# Reading an antibody interface with a yippee-like protein

The starting design is an antibody Fv modelled against Protein yippee-like from flowering plants (Mesangiospermae). All structures and binding outcomes here are inferred by computation rather than measured.

Target sequence: MGRLFLINLEGDFYSCKHCRTHFALEDDVISRSFICRHGMAHLFDKVVNVTFGEKEERMMLSGLKTVVDIFCVACGSILGWRYEVVHEQNQKYKEGKFILEMFKVLGPADNLFLAVQEALAAGSDADD

Starting design: VH: EVQLVESGGGLVQPGGSLRLSCAASGFTLGLAEMNWVRQAPGKGLEWVGQIENPVDDFTTHYAESVKGRFTISRDDSKNSLYLQMNSLKTEDTAVYYCARANPSNDSIKYWGQGTTVTVSS VL: DIVMTQTPLSLSVTPGQPASISCKSSQSILDLLGLTFLNWVLQKPGQSPQRLIYEVSKLKSGVPDRFSGSGSGTDFTLKISRVEAEDVGVYYCMQSLVPLTFGQGTKLEIK

In silico complex, binder last:
């Protein structure tokens, strides 16, 4: 079995709620104005550390799309999708772009908070 | 990684024109909402205008003080933003900043270093 | 336009002491999804502005935890629990719900 290689993102990033695997930078958010069945989603230019499902046609509120689901490469949690084919000309910017459902991920503020809590829990010296 | 570099400032007479440039690196400018913000000498920050991302069809908006005189445009092949300033007035004298909005929370995350425009006889 | 009003406009603080800056918006800056678009921006002497706090209370990565933001409705506050020499500059509140508007700025100086 090959070694699982995970890309480590630096800066403001989104990560898996289950296993903390890094997925995307805040700098790669295109729009936060997406609504899916389970709540808010963000459109991203780039996403890492994911695997892809089979191509599916789905009727979305914005029209028929061809998508692939995306999954955390480490824990298999379903995260959202990548747009493969978008028919509407004014929506072509979505092709090749990723949706992450926000309830599936930790945002940059969440990750900053968790990093601080973990440093404190590590029992640092009092003068630190 | 993300950098914004403004250029094109200088001295110009009232009624003149000037074009500012903002070269972006570390992100695709054509996917971003971009702003121009200015600061007159000794004064606070003042929003000048914005160009929205593709989700909002690149619509531009302007502060009332510059509407009709200033035009924001972009050139995706050069990953650059522009501010065309016409009919300049002495009150347009300022440092002009190019700024990138963060669409996840609509804050301004990145600012350029600014370019100085002086409108004077 | 949404007017942002800061008080005080100038603040002189002894190192190690707390500081507090108030910002009031002329109307609610809450969006339809329940997010409040209140930001704090710091401009240190001779530098470009930089993001300090977004969404009322969320600190930018790298901002010391002695900075905090709070508030709701139209009333917001930035606090510094222990002012240090590096905190000198002009602090602006900014709304980003509709095209940006800034408060007048609060100049923080060290006594």
């Amino acid at each position: 079995m090959g070694r699982l290689f995970l890309i480590n993102l630096e800066g403001d990033f989104y990560s898996c709620k289950h296993c903390r695997t890094h997925f995307a930078l805040e700098d790669d958010v295109i729009s936060r104005s997406f609504i899916c069945r389970h709540g808010m989603a963000h459109l991203f230019d780039k996403v890492v550390n994911v695997t892809f499902g089979e191509k599916e046609e789905r009727m979305m509120l914005s029209g028929l799309k061809t998508v692939v689901d995306i999954f955390c490469v480490a824990c298999g949690s379903i995260l959202g999708w990548r747009y493969e084919v978008v028919h509407e000309q004014n929506q072509k910017y979505k092709e090749g772009k990723f949706i992450l459902e926000m309830f599936k991920v930790l945002g940059p503020a969440d990750n900053l908070f968790l990093a601080v809590q973990e440093a404190l829990a590590a029992g640092s010296d009092a003068d630190d | 990684e993300v950098q914004l570099v403004e250029s094109g400032g200088g001295l110009v007479q009232p009624g003149g024109s000037l074009r500012l440039s903002c070269a972006a690196s570390g992100f695709t400018l054509g996917l971003a909402e971009m702003n121009w913000v200015r600061q007159a000498p000794g004064k606070g920050l003042e929003w000048v205008g914005q160009i929205e991302n593709p989700v909002d069809d690149f619509t531009t908006h302007y502060a009332e003080s510059v509407k009709g005189r200033f035009t924001i445009s972009r050139d995706d092949s050069k990953n650059s933003l522009y501010l065309q300033m016409n009919s300049l007035k002495t009150e347009d004298t300022a440092v002009y900043y190019c700024a990138r909005a963060n669409p996840s929370n609509d804050s301004i995350k990145y600012w350029g270093q600014g370019t100085t425009v002086t409108v004077s006889s | 336009d949404i007017v942002m009003t800061q008080t005080p406009l100038s603040l002189s603080v002894t190192p190690g002491q707390p500081a507090s800056i108030s910002c009031k918006s002329s109307q609610s800056i809450l969006d339809l999804l329940g997010l409040t678009f209140l930001n704090w921006v710091l401009q240190k002497p001779g530098q470009s502005p930089q993001r300090l706090i977004y969404e009322v209370s969320k600190l930018k990565s790298g901002v010391p935890d002695r900075f905090s933001g709070s508030g709701s409705g139209t009333d917001f506050t930035l606090k510094i629990s222990r002012v240090e020499a590096e905190d000198v500059g002009v602090y602006y509140c900014m709304q980003s719900l509709v095209p940006l508007t800034f408060g007048q700025g609060t100049k923080l100086e060290i006594k």

Binder residues carry H: for the heavy chain or L: for the light chain, and unprefixed residues belong to the target. Numbering is sequential along each chain rather than by an antibody scheme.

CDR-H3 lies across the target stretch from E26 to R32. H:K109 forms salt bridges with D12, E26 and D27, while H:R100 and H:Y110 hydrogen-bond to D27. R32 pairs with H:D106 and L:D31 and rests against L:F37. Elsewhere, H:P54 and H:V55 meet Y93, and L:L33 touches M40.

## 1. H:K109Y, H:Y110D and L:L33W

How does the starting design respond to these three mutations together?

Result: The variant scores far below the start, which remains the running best. No reliable pose emerges, so its contacts are unknown. The mutations remove the lysine that bridges the acidic patch, the ring against D27 and the leucine against M40. Charge mismatch is a plausible cause, but this variant isolates none of the changes.

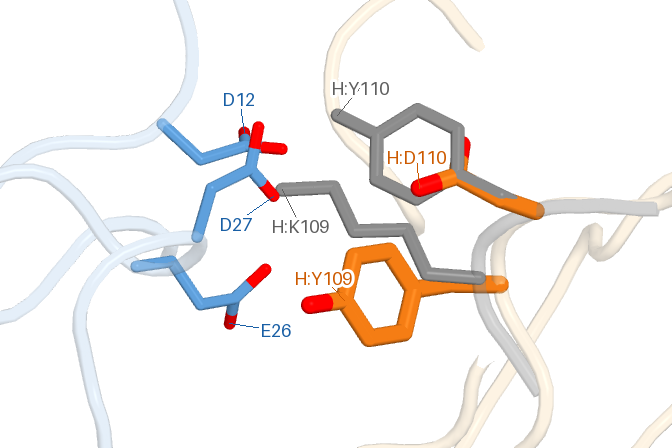
H:K109Y and H:Y110D overlaid on the starting pose near D12, E26 and D27, with old side chains gray, new ones orange and target residues blue. Only one of the repeated predictions is pictured each time, with dashes for its possible hydrogen bonds; the description keeps to bonds found in a majority of the models.

## 2. H:N102L

What happens when this CDR-H3 asparagine becomes a similarly sized leucine?

Result: Predicted affinity is higher, and the variant becomes the running best. Leucine gives up the hydrogen bond to E26 but stays against that residue, perhaps suiting its nonpolar stem. Elsewhere, a backbone hydrogen bond links L:S61 with D12, while H:L31 leaves I30 and the L:D31 bridge to R32 opens.

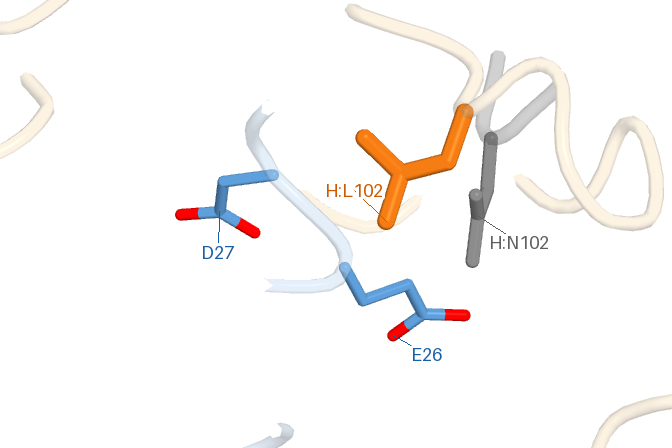
H:N102L beside target E26 and D27.

## 3. H:P54L and H:S104H

How do leucine in CDR-H2 and histidine in CDR-H3 fare together?

Result: They rank about level with the running best and are not kept. Leucine meets Y93 as proline does. Histidine preserves serine's hydrogen bond to E26 and contact with V29, and also reaches H42. Lost hydrogen bonds, from H:N105 to E26 and L:S61 to D12, may offset the added packing.

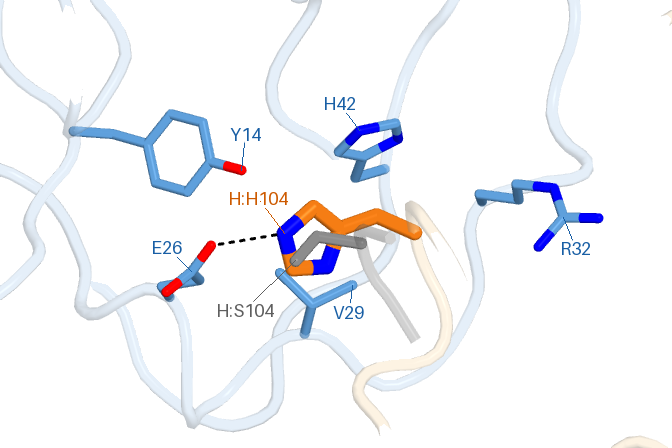
H:S104H among target Y14, E26, V29, R32 and H42.

## 4. H:P103A

What follows from replacing the CDR-H3 proline with alanine?

Result: Predicted affinity is essentially unchanged, and the running best stands. Alanine retains the contacts with V29 and I30 and the backbone hydrogen bond to R32, suggesting that the ring is dispensable. H:L31 regains I30, while H:S104 loses its hydrogen bond to E26.

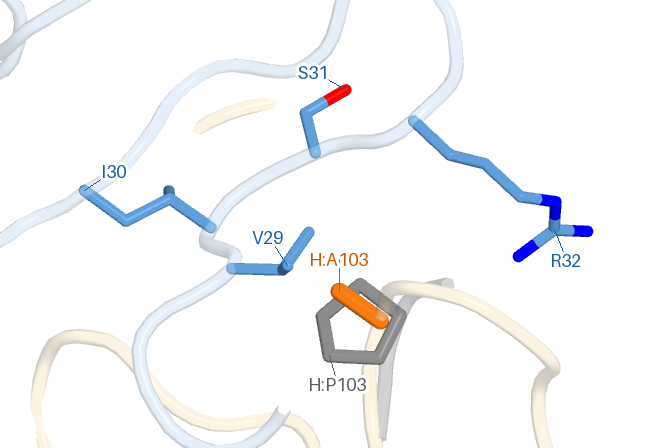
H:P103A alongside target V29, I30, S31 and R32.

## 5. H:R100Y and L:L33Y

Where does a variant with new tyrosines in CDR-H3 and CDR-L1 rank?

Result: It ranks far lower than the running best and is dropped. Beforehand, H:R100 hydrogen-bonds to the D27 backbone and L:L33 lies against M40. Afterward, the antibody cannot be placed with confidence. A rigid ring may fit either site poorly, but the effects cannot be separated.

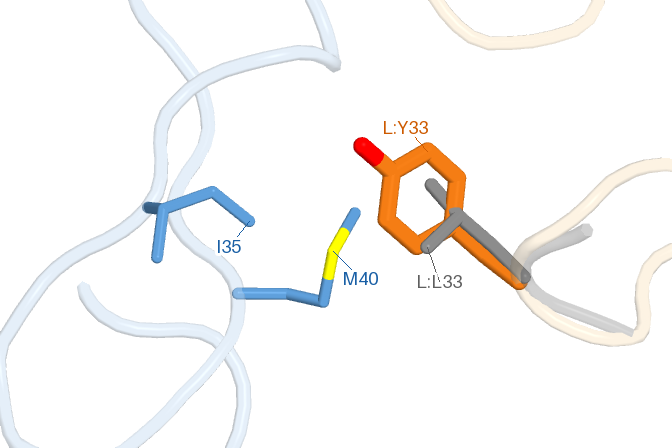
L:L33Y overlaid on the earlier pose near target I35 and M40.

## 6. H:R100G, H:S104R and H:D106N

What does this redistribution of CDR-H3 charges do?

Result: Predicted affinity is far lower, so the running best is unchanged. The variant has no dependable pose. Glycine lacks the side chain that reaches D27, and asparagine cannot form aspartate's salt bridge to R32. Arginine also brings bulk where serine sits by E26 and V29. Any of these could contribute.

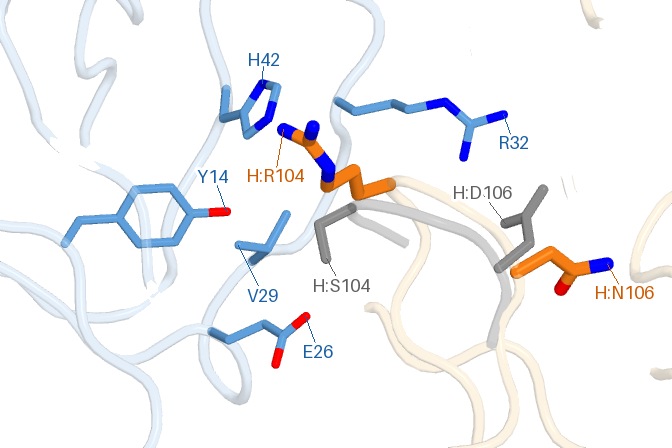
H:S104R and H:D106N overlaid on the earlier pose with target Y14, E26, V29, R32 and H42.

## 7. H:P54Y

How does an aromatic side chain compare with proline in CDR-H2?

Result: The two score about the same, and proline stays. Tyrosine takes over the contact with Y93 without adding a partner, so the larger ring appears to offer little.

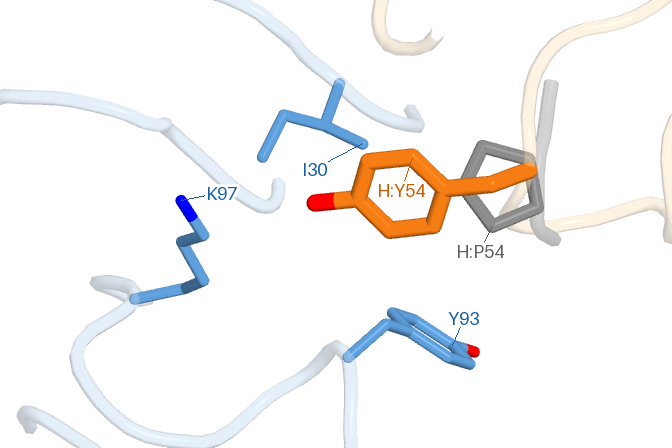
H:P54Y near target I30, Y93 and K97.

## 8. H:N105R and L:S61K

What is the effect of adding positive charges to CDR-H3 and CDR-L2?

Result: The variant scores below the running best and is set aside. The original residues hydrogen-bond to E26 and D12, respectively, whereas neither replacement holds a steady target contact. Despite some new packing, the salt bridges from H:D106 to R32 and L:R51 to E26 also disappear. Nearby acids evidently do not guarantee a partner for a long basic side chain.

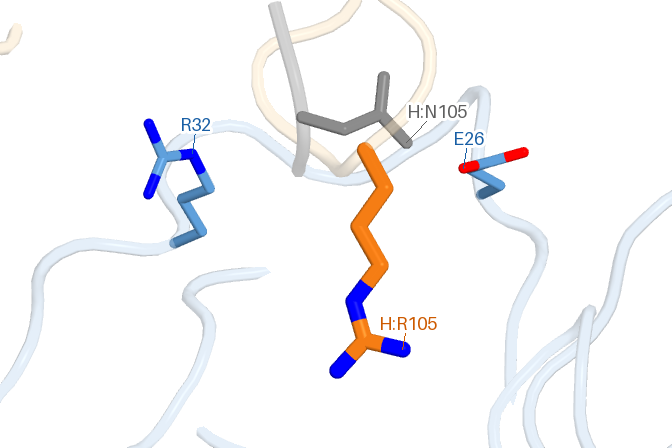
H:N105R with target E26 and R32.

## 9. H:K109H

How does histidine compare with lysine at this CDR-H3 position?

Result: Histidine ranks far lower, and the running best keeps lysine. No convincing pose replaces the one in which lysine bridges D12, E26 and D27. Histidine is shorter and mostly uncharged at neutral pH, so this single mutation suggests that the patch needs lysine's charge, reach or both. The same loss may contribute in variant 1.

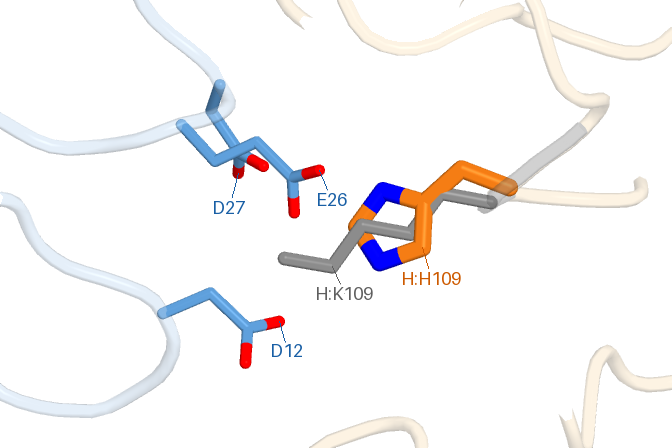
H:K109H overlaid on the earlier pose beside target D12, E26 and D27.

## 10. H:P54L, H:P103D and L:Y54K

What comes of combining two heavy-chain loop mutations with one in the light-chain framework?

Result: The combination scores far below the running best and is discarded. Its placement is uncertain. Aspartate would put a charge against nonpolar V29 and I30, and lysine replaces a tyrosine that only grazes E26, P108 and A109. Since H:P54L is tolerated beside Y93 in variant 3, the other two mutations are likelier causes.

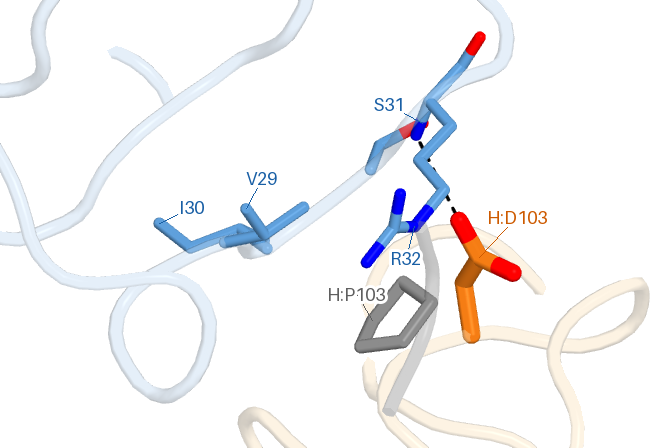
H:P103D with target V29, I30, S31 and R32.

## 11. H:P54V and H:S104D

How does valine in CDR-H2 fare alongside aspartate in CDR-H3?

Result: The pair ranks higher, and both mutations enter the running best. Valine maintains the Y93 contact. Aspartate stays against V29 and trades serine's hydrogen bond to E26 for one to Y14, while H:L31 regains I30. Aspartate also sits close to the like-charged E26, normally a penalty, so the contacts only partly explain the gain and neither mutation earns sole credit.

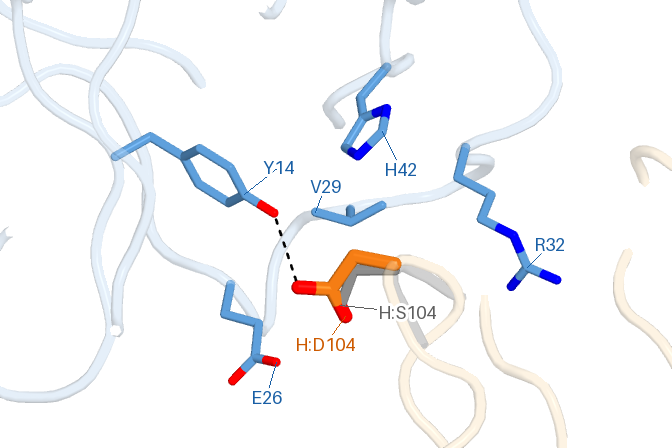
H:S104D among target Y14, E26, V29, R32 and H42.

## 12. L:F37L

What happens when this CDR-L1 phenylalanine becomes leucine?

Result: Predicted affinity is higher, making this the running best. Phenylalanine rests against R32, whereas leucine hardly reaches it. However, L:D31 recovers its salt bridge to R32, and L:L33 and L:L35 now press against that arginine. Removing the ring may let these neighbors close around it.

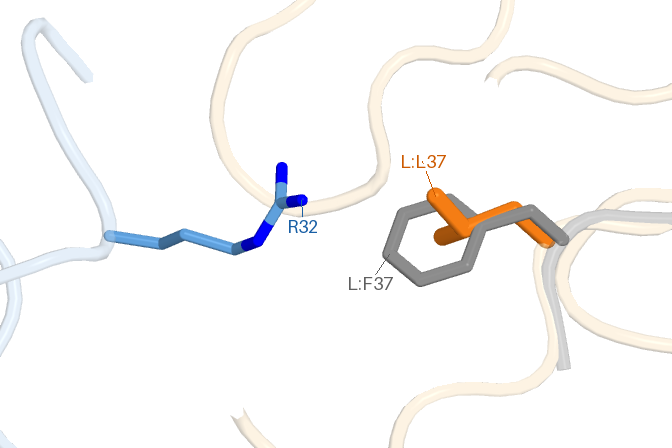
L:F37L beside target R32.

## 13. H:P103A

How does this alanine fare in the current running best?

Result: The ranking again hardly moves, and the mutation is not retained. Alanine preserves proline's contacts with V29, I30 and R32. H:L102 leaves D27 and H:K109 loses its bridge to E26, suggesting that these particular contacts are expendable.

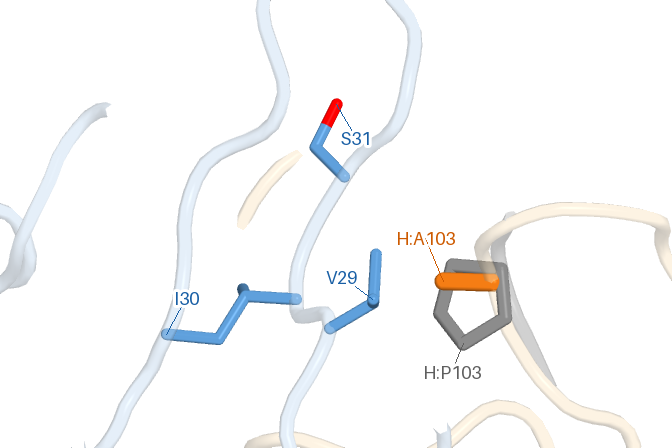
H:P103A near target V29, I30 and S31.

## 14. H:P103A, H:D104S and L:K60A

What if the same alanine comes with a return to serine next door and an alanine in CDR-L2?

Result: The variant scores above the running best and replaces it. H:A103 keeps proline's contacts, while serine exchanges the Y14 hydrogen bond for one to E26 and removes the like-charge pairing. L:K60 only brushes D12, and its replacement only brushes target L112. H:K109 and L:R51 both lose their bridges to E26. Relief of repulsion could explain the gain, but neither H:D104S nor L:K60A is tested alone.

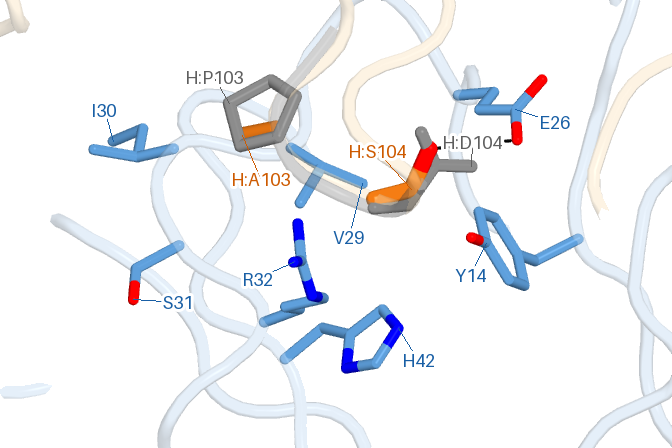
H:D104S and H:P103A with target Y14, E26, V29, I30, S31, R32 and H42.

## The overall best and what the target favors

Variant 14 is the overall best and ranks far higher than the start, with a confidently predicted interface. It carries H:P54V, H:N102L, H:P103A, L:F37L and L:K60A.

Final design: VH: EVQLVESGGGLVQPGGSLRLSCAASGFTLGLAEMNWVRQAPGKGLEWVGQIENVVDDFTTHYAESVKGRFTISRDDSKNSLYLQMNSLKTEDTAVYYCARALASNDSIKYWGQGTTVTVSS VL: DIVMTQTPLSLSVTPGQPASISCKSSQSILDLLGLTLLNWVLQKPGQSPQRLIYEVSKLASGVPDRFSGSGSGTDFTLKISRVEAEDVGVYYCMQSLVPLTFGQGTKLEIK

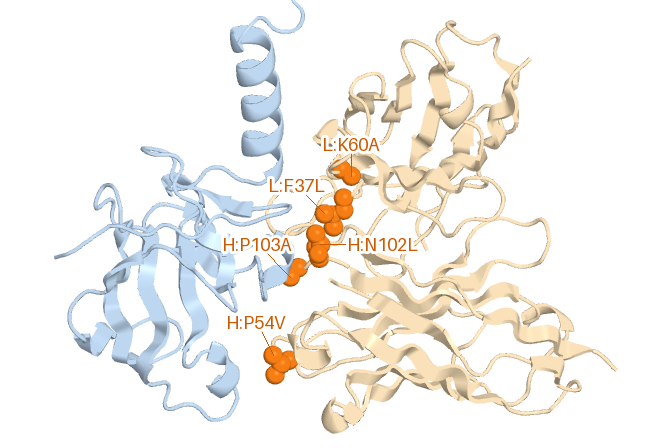
The final complex, with the target pale blue, the binder pale orange and side chains that differ from the start as orange spheres.

The predictions favor precisely placed charges. H:K109, facing D12 and D27, has the clearest support. H:R100 and H:Y110 at D27, and H:D106 at R32, also appear worth preserving, although they are changed only in combinations. Around R32, the preferred arrangement adds acidic L:D31 and the leucines L:L33 and L:L35, with L:L37 in place of phenylalanine.

Near E26, the predictions favor nonpolar H:L102 alongside the short, neutral hydrogen-bonding residues H:S104 and H:N105. A compact nonpolar residue, H:A103 or proline, suits V29 and I30. The site against Y93 is permissive, accepting H:V54 as well as proline, leucine or tyrosine.

Above all, the predictions argue against giving up H:K109. More tentatively, they discourage a charge against V29 and I30, aromatic bulk in place of L:L33, and long basic side chains where short polar ones already reach E26 or D12.